The target is a DUF493 domain-containing protein from Flavobacteriales.

Target sequence: MLTFLKIYMDMIYICTKVMSLMNSKENPKKFYERFRGQLQTSQEWPGLYMFKFIVKSKSDQVEKLKKLFDKSQKEVSLVNSSKNTFQSLTIKIQMASPDEVIDIYKKVAKIHDVIIL

Starting nanobody, numbered sequentially along the chain: EVQLVESGGGLVQPGGSLTLSCAASGSVFSLLVAAWYRQAPGKKRELVAGISLGGATFYMDSVKGRFTISRDNAKNSVYLQMNSLRAEDTAVYYCAALIETPEGMGPYWGQGTLVTVSS

This is the structural model for those sequences.
């Protein structure tokens, strides 16, 4: 039980730390260039990209996130955590480039109580 | 049953290299955020490196520039390339991840693989 929670919290910490690096003014250019490069090599572009987010169960954040993806050709699914405290929101959507993906991440990072996976 | 299984540990001389692998098995929809931990004898477990689903990485300061975490989503696998190994890197290395399964999303971790750096 405690080990389960510890690892879960560490995984959330990693996601939060990565999100902080995306928004850092001190070294955003180096982080952004590396991340853009990783996205470029991860798949072909344009291409279908999968965003995953963690939100608290029954929060308003799911609808806020969906509004950022106001395109007609998206797949949305919602999966509960094993203890039903959090939900995983998946949005699969056609993206033109890594830059478009990063722009979405920057907008999501401004929404409180959302963990970017 | 979902399991994470580490491999690639062994005995290596200082300055040498090893690649650790971690593979998820069982009914797995997605391997999400993942990480490597290590625990040296008599020490607390520490977070070594992490990687998001999209490939963004995080490292503890003592391994930056020497270790590289990577992933292969098609194989549900995570890797740790360890270069310029030092005696203080001797530890049991553990893989951990959030995993999306038919029963929901939750944390999983492996039994570990031993890395010994000694001349």
């Amino acid at each position: 039980m405690l080990t389960f929670l510890k690892i879960y919290m560490d995984m959330i910490y990693i996601c939060t730390k990565v999100m902080s690096l995306m928004n850092s003014k001190e070294n955003p250019k180096k982080f952004y260039e590396r991340f853009r490069g990783q996205l470029q090599t991860s798949q072909e572009w344009p291409g279908l990209y999968m965003f995953k987010f963690i939100v608290k169960s029954k929060s308003d954040q799911v609808e806020k996130l969906k509004k950022l993806f106001d395109k007609s050709q998206k797949e949305v699914s919602l999966v509960n955590s094993s203890k039903n405290t959090f939900q995983s929101l998946t949005i699969k959507i056609q993206m033109a480039s890594p830059d478009e993906v990063i722009d979405i991440y920057k907008k999501v990072a401004k929404i409180h109580d959302v963990i970017i996976l | 049953e979902v399991q994470l299984v580490e491999s690639g540990g062994g005995l290596v001389q200082p300055g040498g290299s090893l690649t650790l692998s971690c593979a998820a098995s069982g009914s797995v929809f997605s391997l999400l955020v993942a990480a490597w931990y290590r625990q040296a004898p008599g020490k607390k477990r520490e977070l070594v490196a992490g990687i998001s689903l999209g490939g963004a990485t995080f490292y503890m300061d003592s391994v930056k520039g020497r270790f590289t975490i990577s992933r292969d989503n098609a194989k549900n696998s995570v890797y740790l390339q360890m270069n310029s190994l030092r005696a203080e890197d001797t530890a049991v290395y553990y893989c951990a991840a959030l995993i999306e399964t038919p029963e929901g999303m939750g944390p999983y971790w492996g039994q570990g693989t031993l890395v010994t750096v000694s001349s």

All structures and outcomes here come from a prediction model rather than from measurement, so real binding may differ.

## Step 1: Ala56Leu

What does Ala56Leu, in the binder's CDR2, do to the starting design? The predicted effect is positive, and this variant becomes the incumbent. Alanine rests against the target's Val18 and Phe35, while leucine keeps both and also reaches Phe31. The longer side chain probably covers this hydrophobic patch more fully. Elsewhere, binder Glu100 gains contact with target Val79, and binder Leu47 loses target Tyr13.

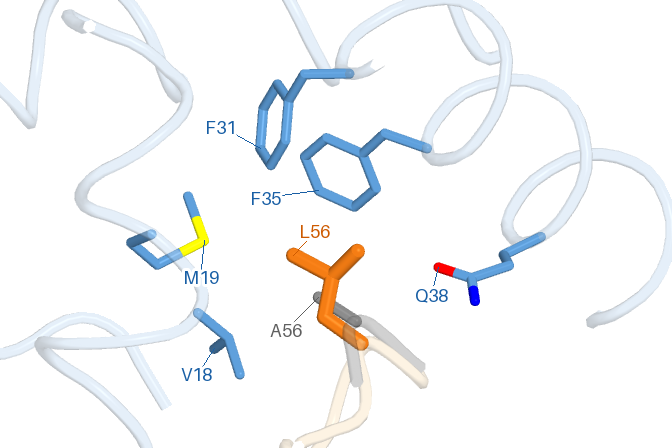
Ala56Leu, with the old side chain in gray, the new one in orange, and target residues including Val18, Phe31 and Phe35 in blue. These views use one predicted model apiece and draw its polar contacts as dashes; the text follows the consensus of the predictions, so the two can differ.

## Step 2: Gly54Met

How does Gly54Met, in the same loop, compare? It is predicted to bind better and joins Leu56 in the incumbent. Glycine only grazes the target, whereas methionine lies against its Met19, Phe35, Tyr105, Ile116 and Leu117. Burying a flexible nonpolar chain there seems to outweigh the loss of a hydrogen bond from the backbone of binder Gly55 to target Gln38.

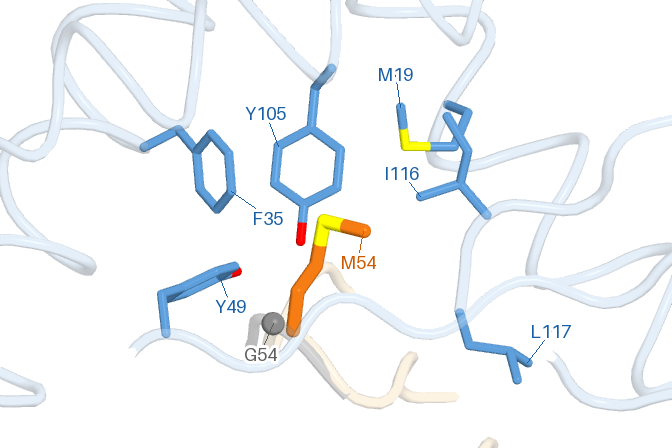
Gly54Met among target Met19, Phe35, Tyr105, Ile116 and Leu117.

## Step 3: Ser52Lys

What happens when Ser52Lys brings a charge into CDR2? The modelled interaction gets much weaker, so the incumbent stays. Serine lightly brushes target Val18 and Leu117. Lysine reaches the target's Met19 and Leu117 and hydrogen-bonds to the backbone of Ile116, which loses its contact with binder Met54. One new bond probably cannot repay the cost of holding a charge in such nonpolar surroundings.

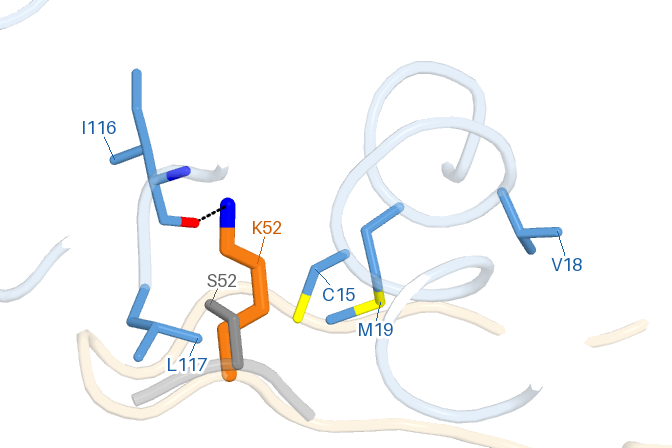
Ser52Lys near target Val18, Met19, Ile116 and Leu117.

## Step 4: Leu32Trp

Does Leu32Trp in CDR1 help or hurt? It is predicted to be very harmful and is dropped. Leucine leans on target Lys52, and tryptophan adds target Ser88 and Leu117. However, Ser88 loses both its hydrogen bond with binder Glu100 and its contact with binder Met105, suggesting that the bulky ring takes up room that CDR3 uses.

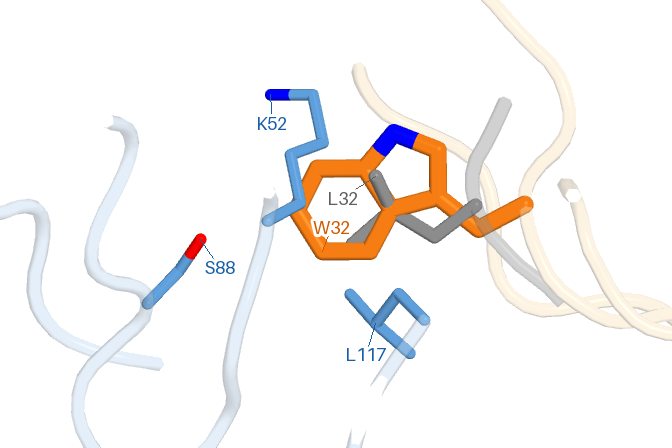
Leu32Trp beside target Lys52, Ser88 and Leu117.

## Step 5: Glu100Ile

What follows when Glu100Ile makes a CDR3 position hydrophobic? The variant is far inferior by the score, and glutamate stays. Glutamate forms a salt bridge with target Lys52 and a hydrogen bond with target Ser88. Isoleucine can make neither, and its nonpolar contact with target Val79 appears to be a poor exchange.

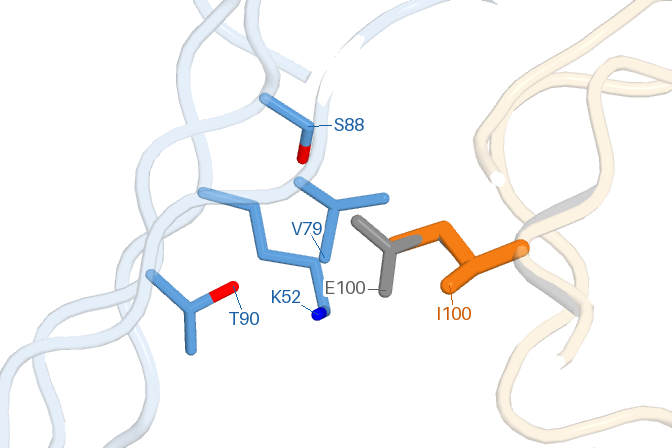
Glu100Ile with target Lys52, Val79 and Ser88.

## Step 6: Ser52Tyr

How does CDR2 take the aromatic ring of Ser52Tyr? The predicted effect is strongly negative, leaving the incumbent unchanged. Serine sits at the edge of target Val18 and Leu117, but the tyrosine variant cannot be placed reliably on the target. The rigid ring may be too large for the space, though there are no dependable contacts to confirm this.

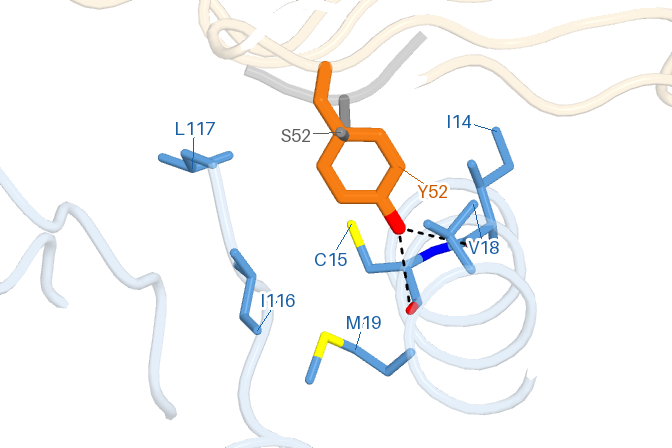
Ser52Tyr with target Ile14, Cys15, Val18 and Leu117.

## Step 7: Phe58Gln

Which way does Phe58Gln, further along CDR2, move the prediction? This design is predicted to bind much worse and is set aside. Phenylalanine spans Tyr13, Ile14 and Lys17 on a target helix, and glutamine retains only Lys17. A polar amide presumably cannot replace the ring's broad nonpolar face, even though binder Met54 picks up target Met22.

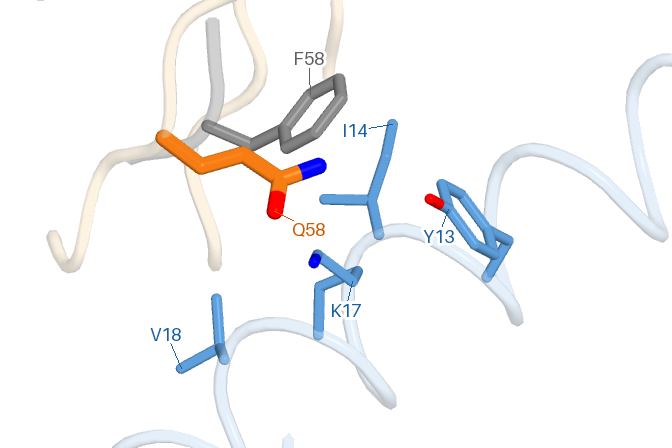
Phe58Gln alongside target Tyr13, Ile14 and Lys17.

## Step 8: Ile51Asp and Ala97Leu

What comes of pairing Ile51Asp in CDR2 with Ala97Leu in CDR3? The modelled interaction gets far weaker, and neither is kept. Before and after, binder position 51 only skims target Ile14, and position 97 only skims target Met11. The losses are nearby: binder Val33 leaves target Ile14 and Cys15, and binder Ala35 leaves target Met11. The new charge or the added bulk may disturb the nanobody's own packing, but their effects cannot be separated.

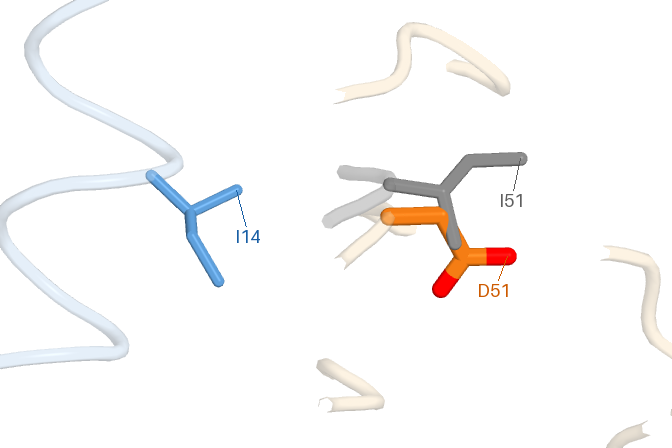
Ile51Asp near target Ile14.

## Step 9: Ser30Thr and Gly50Arg

How do Ser30Thr in CDR1 and Gly50Arg in CDR2 fare together? The pair is predicted to be very harmful, so the incumbent stands. Both turn a marginal contact into a closer one, threonine with target Lys52 and arginine with target Ile14. Yet the binder's Val33 and Ala35 lose target Ile14 and Met11 respectively, and binder Tyr37 loses its hydrogen bond to target Asp10. Arginine might crowd the helix, although it is not tested alone.

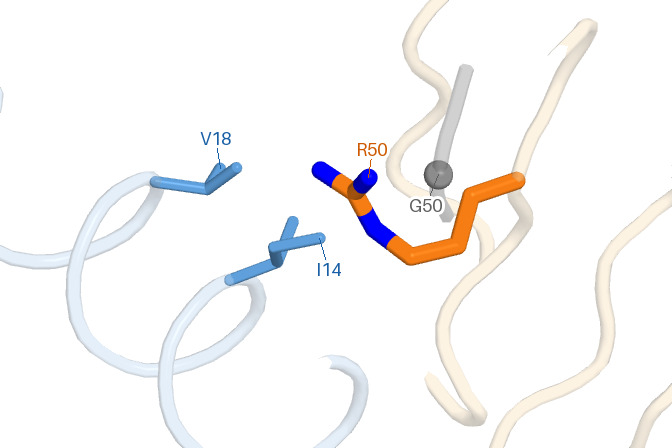
Gly50Arg beside target Ile14 and Val18.

## Step 10: Glu100Asp

What about Glu100Asp, which shortens the CDR3 acid while keeping its charge? It is predicted to bind far worse and is discarded. Aspartate preserves the salt bridge with target Lys52 but lacks the hydrogen bond to target Ser88. Binder Met105 also loses a backbone hydrogen bond with target Asn80, and binder Leu53 parts from target Lys52. Taken with Glu100Ile, this suggests that the position needs both charge and reach.

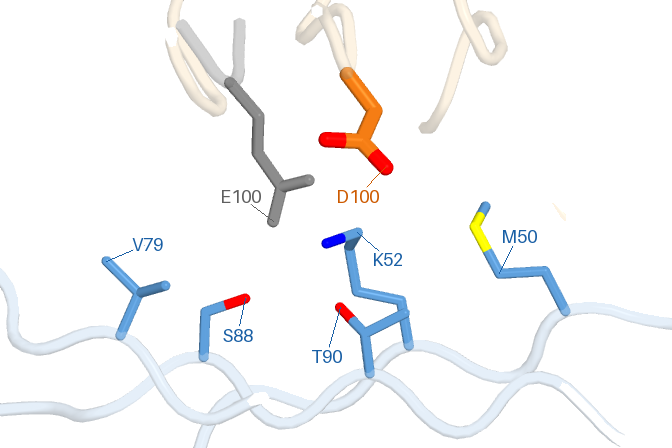
Glu100Asp with target Lys52, Val79 and Ser88.

## Step 11: Ser52Gly and Gly55Leu

What results when Ser52Gly removes one CDR2 side chain and Gly55Leu adds another? By the score, the result is far inferior, and both are dropped. Glycine gives up serine's faint contact with target Val18 and Leu117. Leucine meets target Gln38 from a position that had no consistent partner, while binder Met54 loses target Ile116. Glycine allows unusual backbone angles, so either substitution could reshape the loop.

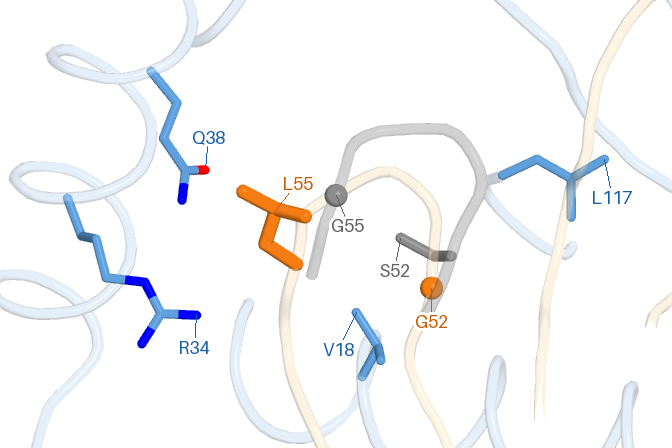
Ser52Gly and Gly55Leu with target Val18, Arg34, Gln38 and Leu117.

## Step 12: Leu32Ile and Phe58Met

How do two hydrophobic exchanges, Leu32Ile in CDR1 and Phe58Met in CDR2, turn out? Their predicted effect is strongly negative, and neither is carried forward. Isoleucine keeps target Lys52 and adds Leu117, while methionine retains the target's Tyr13, Ile14 and Lys17. These local contacts do not explain the result. Indirect losses may contribute, since binder Glu100 no longer bonds to target Ser88 and binder Arg45 lets go of target Met1 and Leu2.

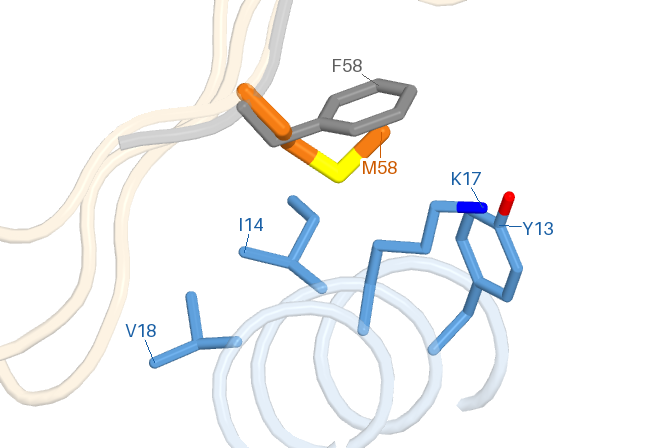
Phe58Met alongside target Tyr13, Ile14 and Lys17.

## Step 13: Val33Trp and Ala96Asn

What do Val33Trp in CDR1 and Ala96Asn in CDR3 do jointly? The modelled interaction gets much weaker, and the incumbent remains. Tryptophan keeps valine's contacts with target Met11 and Ile14 but loses Cys15, and asparagine hardly reaches target Ile7, against which alanine sat. Binder Ala35 loses target Met11, and binder Leu98 trades target Tyr8 for Phe4 and Ile54. The pair appears to unsettle a close fit between small nonpolar side chains and the helix.

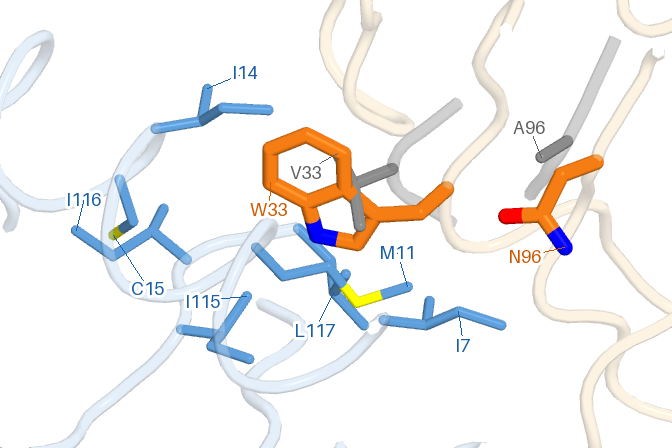
Val33Trp and Ala96Asn with target Ile7, Met11, Ile14 and Cys15.

## Step 14: Leu56Arg

How does Leu56Arg in CDR2 compare with the incumbent? It is predicted to bind much worse, so leucine stays. Arginine still touches target Val18 and forms hydrogen bonds with that residue's backbone and with target Gln38. It also gives up the target's Phe31 and Phe35 and comes close to its Arg34. Lost hydrophobic contact and repulsion between like charges are the likely costs.

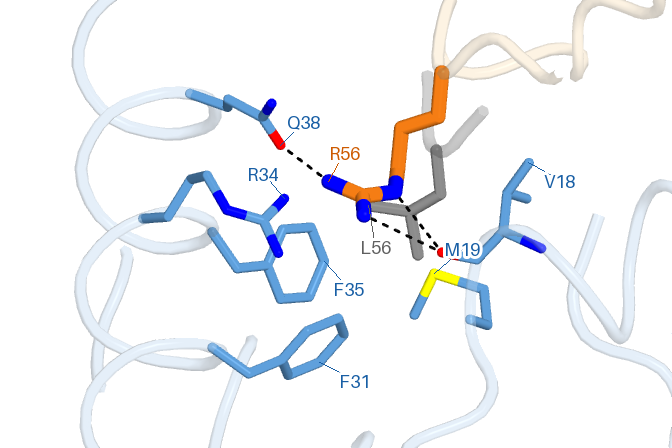
Leu56Arg among target Val18, Phe31, Arg34, Phe35 and Gln38.

## Step 15: Ala96Arg

What is the effect of Ala96Arg, at the base of CDR3? The substitution is predicted to be very harmful and is not kept. Alanine simply rests on target Ile7. Arginine bonds to that residue's backbone, touches target Met11 and forms a salt bridge with target Asp10. Meanwhile, binder Ala35 loses target Met11, and binder Arg45 loses target Met1 and Leu2. The long side chain may shift the helix enough to outweigh the new bonds.

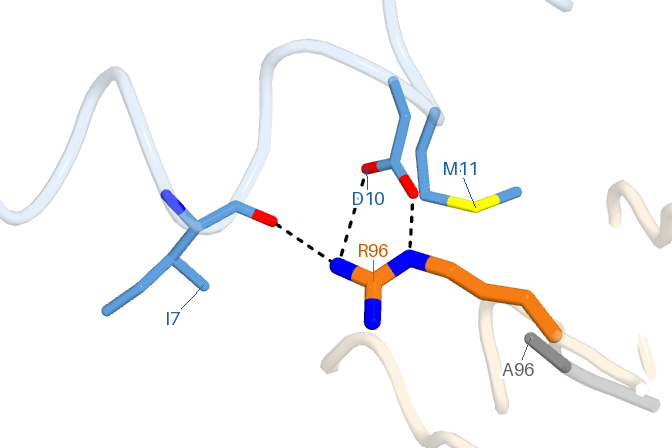
Ala96Arg beside target Ile7, Asp10 and Met11.

## Step 16: Ser52Leu and Met105Phe

What happens when Ser52Leu in CDR2 accompanies Met105Phe in CDR3? The modelled interaction gets stronger, and both enter the incumbent. Where serine made only glancing contact, leucine nestles against target Ile14, Cys15, Val18 and Leu117. It plausibly suits this pocket because it lacks both lysine's charge and tyrosine's bulk.

Phenylalanine keeps methionine's contacts with target Ile54, Ser81 and Ser88, along with the backbone hydrogen bonds to target Asn80 and Ser82. It also presses against the target's Tyr8, Val79, Asn80, Phe86 and Gln87. Together these gains seem to outweigh binder Val33 losing target Ile14 and binder Met54 losing target Tyr105 and Ile116, but neither substitution can be credited alone.

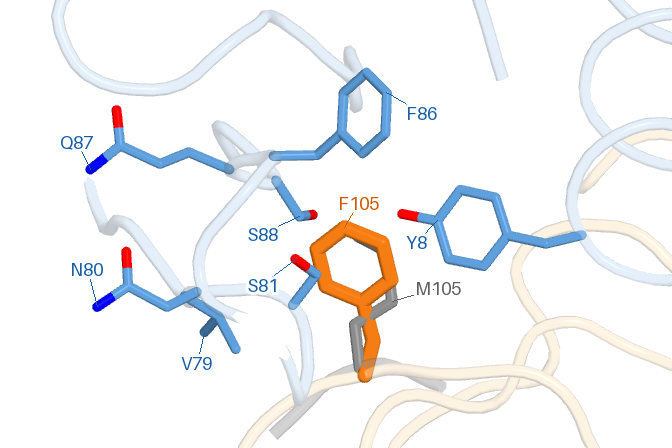
Met105Phe among target Tyr8, Val79, Asn80, Ser81, Phe86, Gln87 and Ser88.

## What the predictions favor

The best design overall carries Ser52Leu, Gly54Met, Ala56Leu and Met105Phe, and it is predicted to bind far better than the starting nanobody.

Final sequence: EVQLVESGGGLVQPGGSLTLSCAASGSVFSLLVAAWYRQAPGKKRELVAGILLMGLTFYMDSVKGRFTISRDNAKNSVYLQMNSLRAEDTAVYYCAALIETPEGFGPYWGQGTLVTVSS

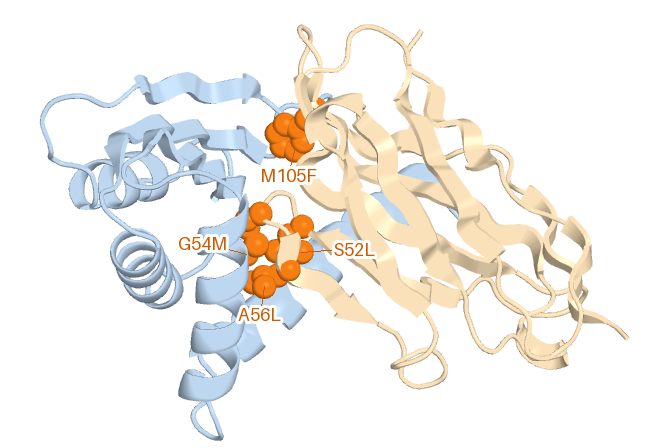
The whole final complex, with the target in pale blue, the binder in pale orange and the side chains that differ from the start as orange spheres.

The predictions favor a hydrophobic CDR2, with Leu52, Met54 and Leu56 covering the target surface around Val18, Phe35 and Leu117, and the binder's Phe58 ring lying across target Tyr13, Ile14 and Lys17. In CDR3, they favor a full-length glutamate at position 100, paired with target Lys52. Binder Phe105, tested only together with Leu52, fits against the target's strands while its backbone hydrogen-bonds to the target.

Along the target's helical stretch from Thr3 to Cys15, the best modelled interface keeps the binder's Val33, Ala35 and Ala96 small and nonpolar. Binder Leu98, Pro107 and Trp109 add hydrophobic contact there, and binder Tyr37 bonds to target Asp10.

The predictions disfavor positive charge at binder positions 52, 56 and 96, large rings at 32 and 52, a polar amide at 58, and a shorter or uncharged side chain at 100. Even a new hydrogen bond or salt bridge can accompany much weaker predicted binding when existing contacts are lost. What they reward here is nonpolar bulk that fills available space while preserving the helix packing and the Glu100 salt bridge.